# A nanobody against an SDR family oxidoreductase

The target is an NAD(P)-dependent oxidoreductase of the SDR family from the Terrabacteria group, or possibly one domain of it: MQQNRKIDISVNNVAINFEMGNFTEMKWDQFLPKIEEEMKAAFVSTEAVLDVMKKQNYGKLIYISSSLSNNPMPGFIAHGTAKGALNSFVRFLAQELGTYNITANTIAPGMVETDLTKDTPLTEKEQAANFTPLGRIAQPVDVARVALYLASQQSNFVTGTYIPVSGGMEMN

The starting binder is a nanobody: QVQLQESGGGLVQAGGSLRLSCAVSGIISRFNFMYWYRQAPGKQRELVAIIMWDGATGYADSAKGRFTISRDNTKNTVYLQMDNLKPEDTAVYYCNAANFRLNYWGQGTQVTVSS

Here is the predicted structure of the unmutated complex.
Amino acid sequence: MQQNRKIDISVNNVAINFEMGNFTEMKWDQFLPKIEEEMKAAFVSTEAVLDVMKKQNYGKLIYISSSLSNNPMPGFIAHGTAKGALNSFVRFLAQELGTYNITANTIAPGMVETDLTKDTPLTEKEQAANFTPLGRIAQPVDVARVALYLASQQSNFVTGTYIPVSGGMEMN
Amino acid sequence: QVQLQESGGGLVQAGGSLRLSCAVSGIISRFNFMYWYRQAPGKQRELVAIIMWDGATGYADSAKGRFTISRDNTKNTVYLQMDNLKPEDTAVYYCNAANFRLNYWGQGTQVTVSS
């Protein structure tokens, strides 16, 4: 019995450093690298799986964006611009790849508990949670469950979308 | 209502160090972004350093390698450790706490660096 290679799911979740600073204090060579590296990572990861997904006539492309793409904050112009470009890239992929039964979507996580926050007193975490409509800080599993939905056949009619996972801190 | 109170400013000789503190009334972790800014006389306010909820940091070019931003969530305090100070660092330093909906400023603390 021969086994065929299958690639049903691709998740782009690469952390890329960036220069923080307001536009008036930022040089071109401080601004561009985040955008270039973000888009190269997305392009290369998509390219790597596309031939297999096209042959399968099935695929789920998932990209990790940021709420900073839609909600500007001081110092984040390079990061927010790069993630805005990613959002647009995914919409164009969705338009083009739909004929191959391939979906392309973005997830924008909010505040998520990390190893750096695990020792924070529970009462402090509970108070921080009061600023989300759902009354809690996200766990990594909250993001993972949305990714699993987008990776499953339950999302076959969902493509080209941007999904905040923030407990309501960000709304489209 | 959130109040921010900076402290730790003062007069220091060039090459010296200061540690600024920003005490936040309430819970610091509800702010995704904590900032230090500074404003020298006759100049616009400029960003110095950023610390995010998850501990990630960023610095202006003028601060890189000399200044360190940190936070202590248990004390609801953000710090700016300033080393190798130069006369050009003379300014009022401001703490800023923000998320996508809220934006609060402290009243500032004076840092003066003499040659």

Residues are numbered sequentially along each chain, without an antibody numbering scheme. All structures, and all gains or losses in binding, are computed rather than measured.

## The site

The site consists mostly of loops and is rich in methionine and phenylalanine. The binder's F33 and F100 share target L68 and M73, while its Y35 hydrogen-bonds to the backbone of target P74. Binder I50 and M52 rest on target F76, and binder W53 on target M111. In the framework, binder K64 forms a salt bridge with target E19.

Each variant is built on, and compared with, the best design so far, called the template.

## CDR3 and the neighboring CDR2 loop

The first variant combines G55I and G58V in CDR2 with F100Y in CDR3. G55 has no steady contact, G58 grazes target M20, and F100 packs against target S67, L68, N71 and M73. Owing to these mutations, the complex is predicted to weaken greatly. No reliable pose emerges. Branched side chains may strain the backbone where glycine stood, or the added hydroxyl may fit poorly, but the effects cannot be separated.

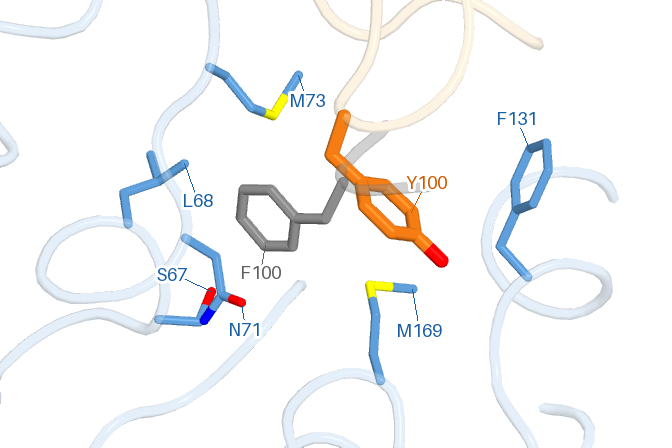
F100Y beside target S67, L68, N71, M73, F131 and M169, with the old side chain gray, the new one orange and target residues blue. In every panel, a dashed line is a polar contact in that particular model; the text follows the consensus of the predictions, so the two can differ.

N99H changes a CDR3 residue that only brushes target M73 and M169. Carrying it, the binder is predicted to be far weaker than the template. The model cannot place it with confidence. Such light contacts explain little, although a rigid imidazole may crowd the loop next to the binder's F100.

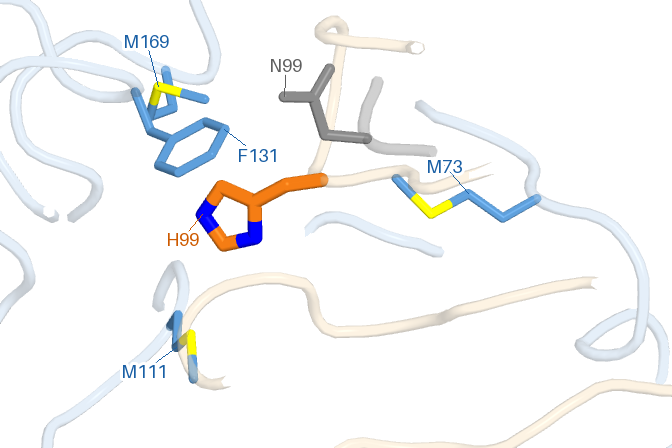
N99H with target M73, M111, F131 and M169.

D54V removes a charge from CDR2, where the aspartate hardly reaches target L116. With D54V applied, predicted binding is reduced. The pose becomes uncertain. Aspartate often stabilizes turns, so the cost may lie in the loop's shape.

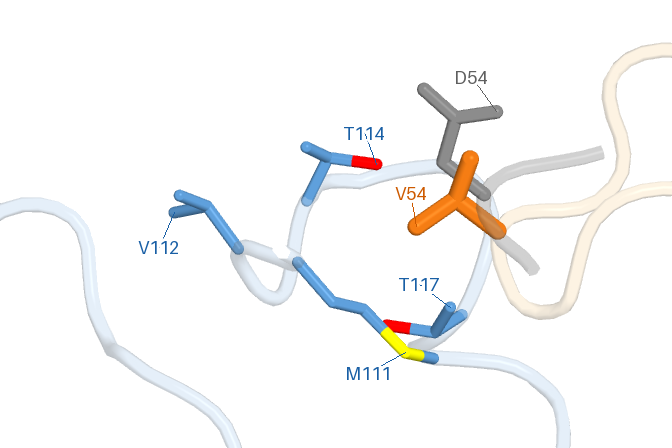
D54V with target M111, V112, T114 and T117.

F100W enlarges the ring that lies on target S67, L68, N71 and M73. The sequence containing it is expected to bind more loosely. It has no dependable pose, and the indole may be too broad for the space a phenyl ring fills.

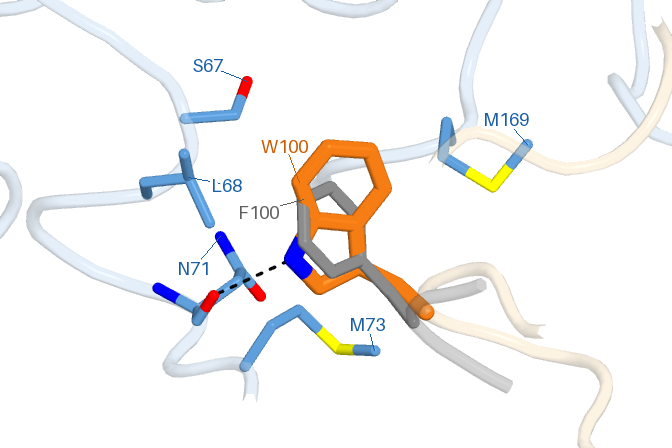
F100W with target S67, L68, N71, M73 and M169.

## CDR1, CDR2 and the surface around target F76

The next variant brings together F31V in CDR1 with M52A and A56W in CDR2. F31 and A56 have no lasting contacts, while M52 packs against target F76. Swapping in all three is predicted to give a stronger binder, and this variant becomes the template.

V31 now meets target A128 and F131. A52 lets go of target F76, but W56 covers it, reaches target F18 and hydrogen-bonds to target N17. The binder's R30 moves from target F131 to T120, and its N32 leaves target M111. An indole plausibly suits this patch by offering both an aromatic face and a hydrogen-bond donor, though no single mutation can be credited.

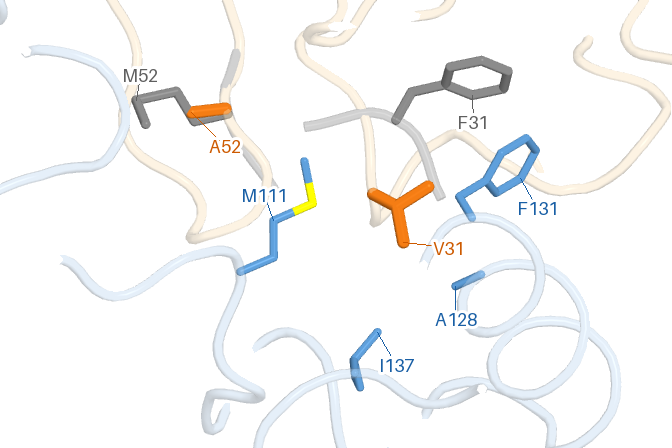
F31V and M52A with target M111, A128, F131 and I137, the old binder laid onto the new pose.

T57M alters a CDR2 residue with no steady hold on the target. Owing to T57M, the modelled complex strengthens, and the mutation is carried forward. M57 makes no steady contact either, but the binder's W53 gains one with target G110. The benefit may come indirectly, through the way the loop sits.

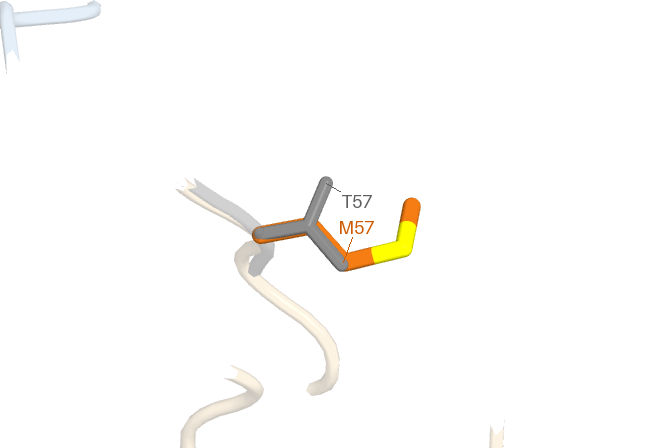
T57M, with no target residue close enough to draw.

## Contacts near target M73 and M111

F100L replaces the ring that, in this template, touches target S67, L68, N71, M73 and M169. Carrying leucine, the binder is predicted to be much weaker. No credible pose remains. Since tryptophan also fares poorly, hydrophobicity alone seems insufficient, and the site probably favors the size and flatness of phenylalanine.

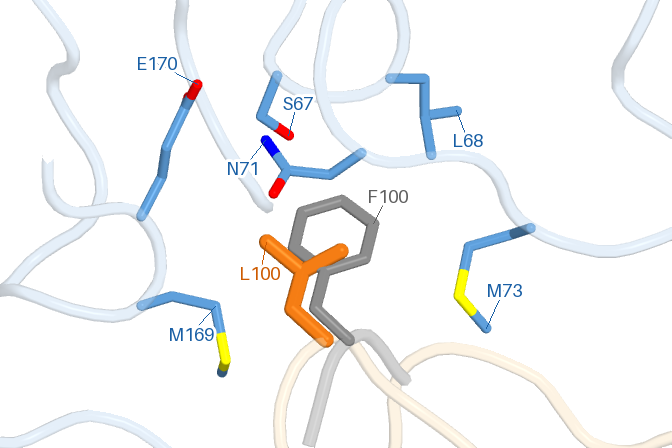
F100L with target S67, L68, N71, M73, M169 and E170.

R30G removes a CDR1 side chain that here forms a salt bridge with target E124. With R30G applied, computed binding is reduced. Glycine merely skims target M111 and F131. Binder V31 also loses target I137, W53 loses target G110, and W56 loses its hydrogen bond to target N17. Losing the charge while loosening the backbone may unsettle both loops.

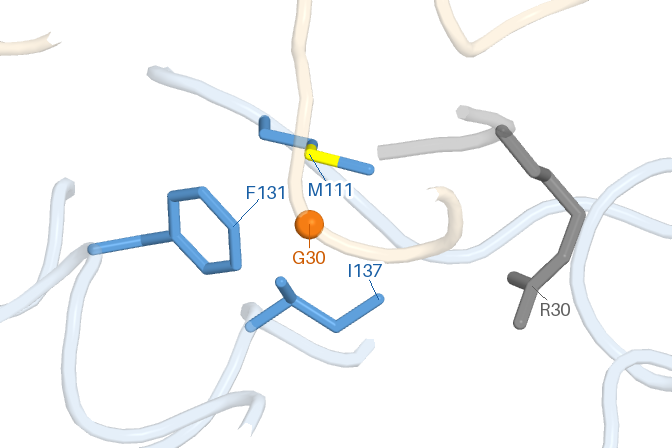
R30G with target M111, F131 and I137, the old binder laid onto the new pose.

W53Y shrinks the CDR2 aromatic that lies against target G110 and M111. The sequence containing it is predicted to bind far more loosely. The model finds no convincing arrangement. A target glycine leaves backbone exposed for a broad ring to lie on, and tyrosine may cover too little of it.

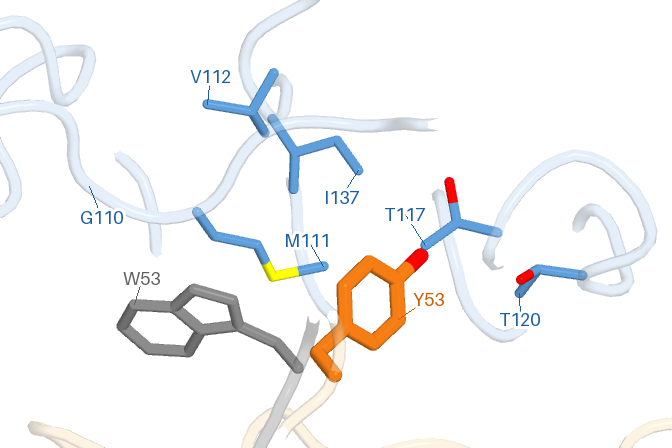
W53Y with target G110, M111, V112, T117, T120 and I137.

A98Y puts a large ring in CDR3 where alanine just grazes target M73. Swapping it in is expected to leave a much weaker binder. No trustworthy pose is found, perhaps because there is little room beside the target loop.

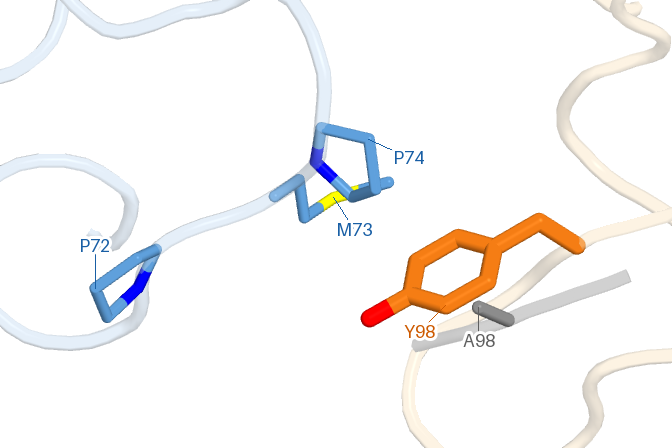
A98Y with target P72, M73 and P74.

## CDR1 and the target loop at P74

S29V changes a CDR1 residue that makes no steady contact. Owing to S29V, the complex is predicted to strengthen, and this variant becomes the template. V29 also stays off the target, and the binder's L102 loses its contact with target F131. The contacts do not explain the gain; valine might restrict the loop to a useful shape.

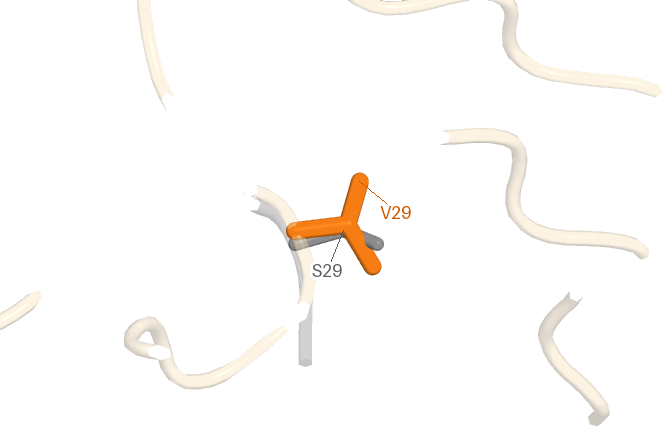
S29V, with no target residue close enough to draw.

Y35I replaces the CDR1 tyrosine that packs against target P74 and hydrogen-bonds to its backbone. Carrying Y35I, the binder is predicted to be far weaker than the template. Its placement is no longer reliable. Isoleucine offers neither a hydroxyl nor a ring to lay against proline, and either loss could matter.

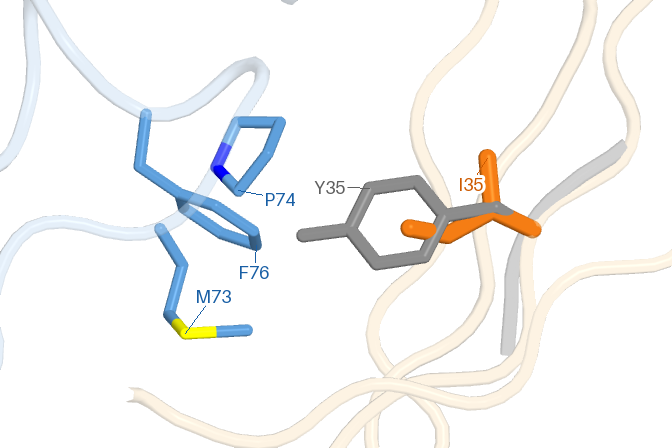
Y35I with target M73, P74 and F76, the variant laid onto the earlier design's pose.

A98Y returns, now on the template containing V29, where alanine still only brushes target M73. With it applied, modelled binding is reduced. This time there is a pose: Y98 packs against target M73 and P74, and binder I28 gains a backbone hydrogen bond to target Q127. However, binder F100 loses target S67 and L68, which suggests that the new ring displaces a more valuable one.

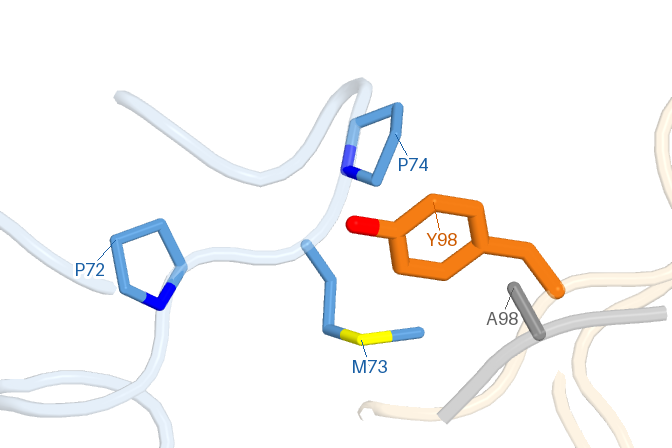
A98Y with target P72, M73 and P74.

A98W places a still larger ring at the same light contact with target M73. The sequence containing it is expected to bind more loosely. W98 lies on target M73 and P74, binder W53 reaches target V112, and binder R101 hydrogen-bonds to the backbone of target N130. Yet binder F100 again loses target S67. Bulk at position 98 appears to cost more than the added contacts repay.

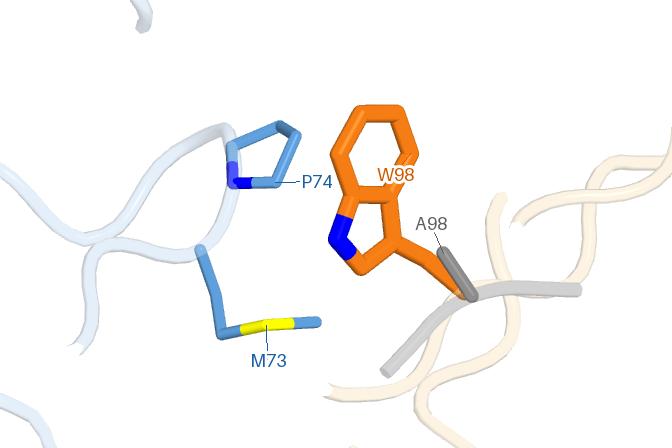
A98W with target M73 and P74.

## Light contacts in CDR1 and CDR2

N32S shortens a CDR1 residue in marginal contact with target N130. Swapping it in is predicted to leave about an equally good binder, and the template is kept. S32 has no steady contact. Elsewhere, binder I28 meets target A129, R30 pairs with target E126, and L102 regains target F131. The asparagine probably contributes little.

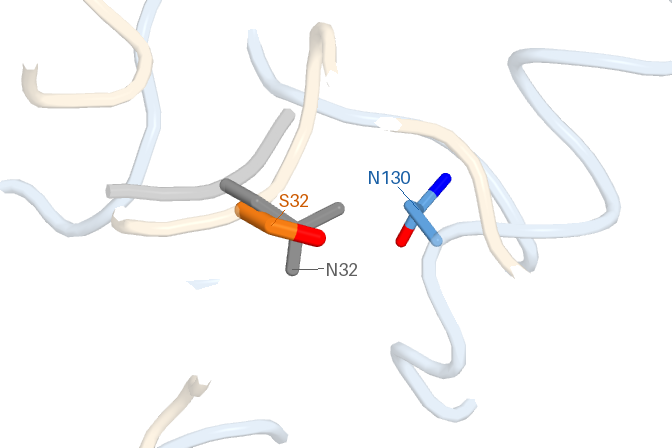
N32S with target N130.

G58S adds a small side chain in CDR2 where glycine barely meets target M20. Owing to G58S, the predicted complex weakens greatly. Serine packs against target M20, but the pose shifts and binder W56 loses its hydrogen bond to target N17. The site may need the close approach or backbone freedom that glycine allows, which would also fit the earlier variant containing G58V.

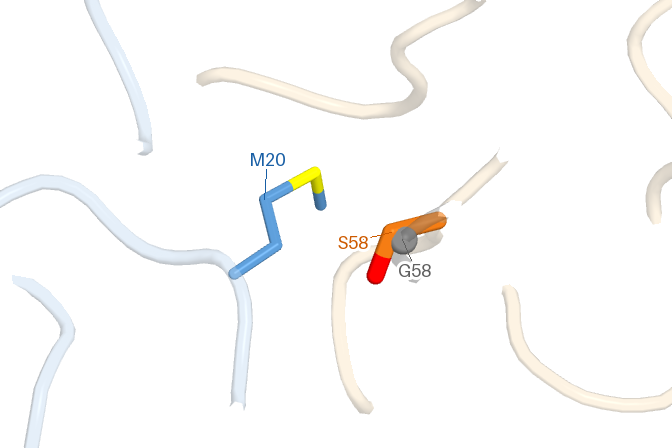
G58S with target M20.

A52L restores bulk in CDR2 where alanine lightly touches target F76. Carrying it, the binder is predicted to be little different from the template, which is retained. L52 packs against target F76, binder I28 meets target A129, and R30 packs and forms a salt bridge with target E126. Meanwhile binder I50 loses target G75, and W56 its bond to target N17. The gains and losses may roughly cancel.

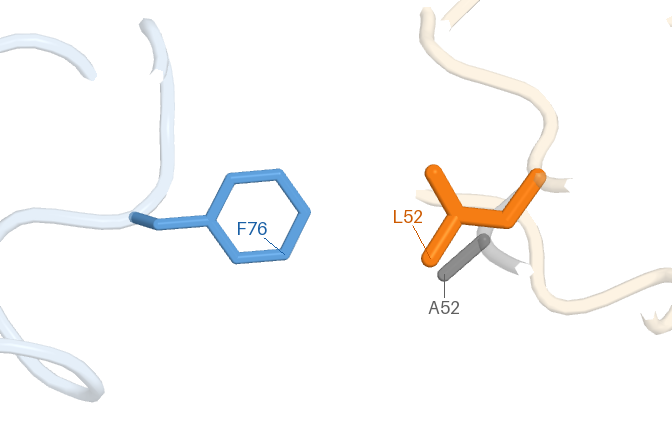
A52L with target F76.

D54N neutralizes the CDR2 aspartate, which here has a backbone hydrogen bond with target T114. With D54N applied, predicted binding is reduced. N54 has no steady contact, and binder W56 loses its bond to target N17. Because both valine and the similarly shaped asparagine fall short, the carboxylate itself may help position the loop.

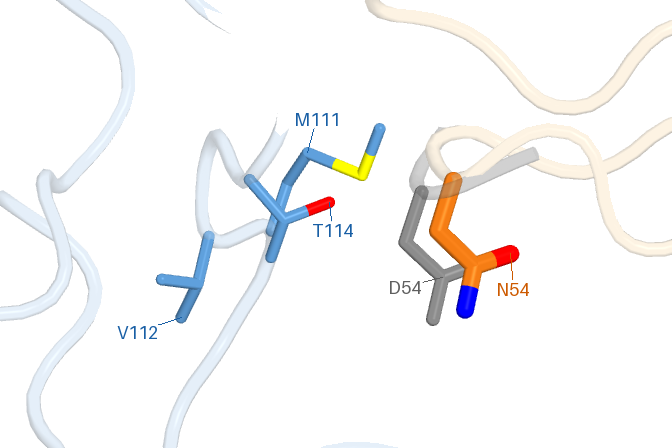
D54N with target M111, V112 and T114.

## The complete interface

The best design carries S29V, F31V, M52A, A56W and T57M. It is predicted to bind far better than the start, with moderate confidence in the modelled interface.

Its sequence is: QVQLQESGGGLVQAGGSLRLSCAVSGIIVRVNFMYWYRQAPGKQRELVAIIAWDGWMGYADSAKGRFTISRDNTKNTVYLQMDNLKPEDTAVYYCNAANFRLNYWGQGTQVTVSS

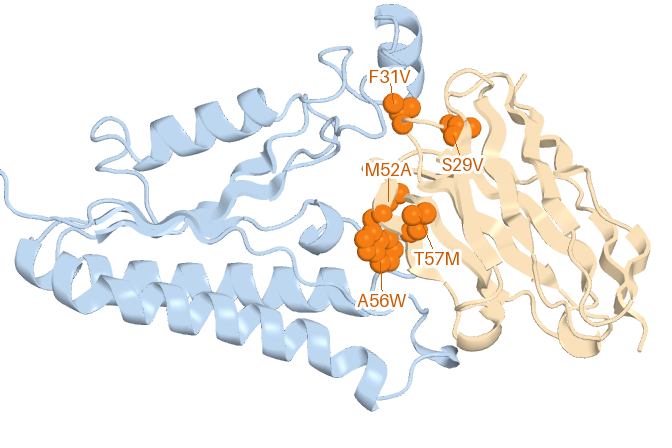
The final complex, with the target pale blue, the binder pale orange and side chains that differ from the start shown as orange spheres.

## What the target asks of a binder

The predictions favor aromatic side chains of particular shapes. Phenylalanine suits binder position 100, against target S67, L68, N71, M73 and M169. Tyrosine suits position 35, at target P74, and tryptophan position 53, across target G110, M111, F131 and M169. Binder F33 and I50, never varied, add packing around target F76.

Tryptophan at position 56, against target N17, F18, M20 and F76, and valine at 31, against target M111, N130 and I137, are favored as part of a set with A52. Arginine at 30 and aspartate at 54 are worth keeping, although their partners vary between models. V29 and M57 appear to help without steady contact, while position 32 tolerates serine and position 52 leucine.

The predictions argue against large rings at binder position 98, histidine at 99, replacing glycine at 58, and the tested substitutes for Y35, W53 and F100. On this target, an added contact is a poor bargain when it disturbs the aromatic residues already in place.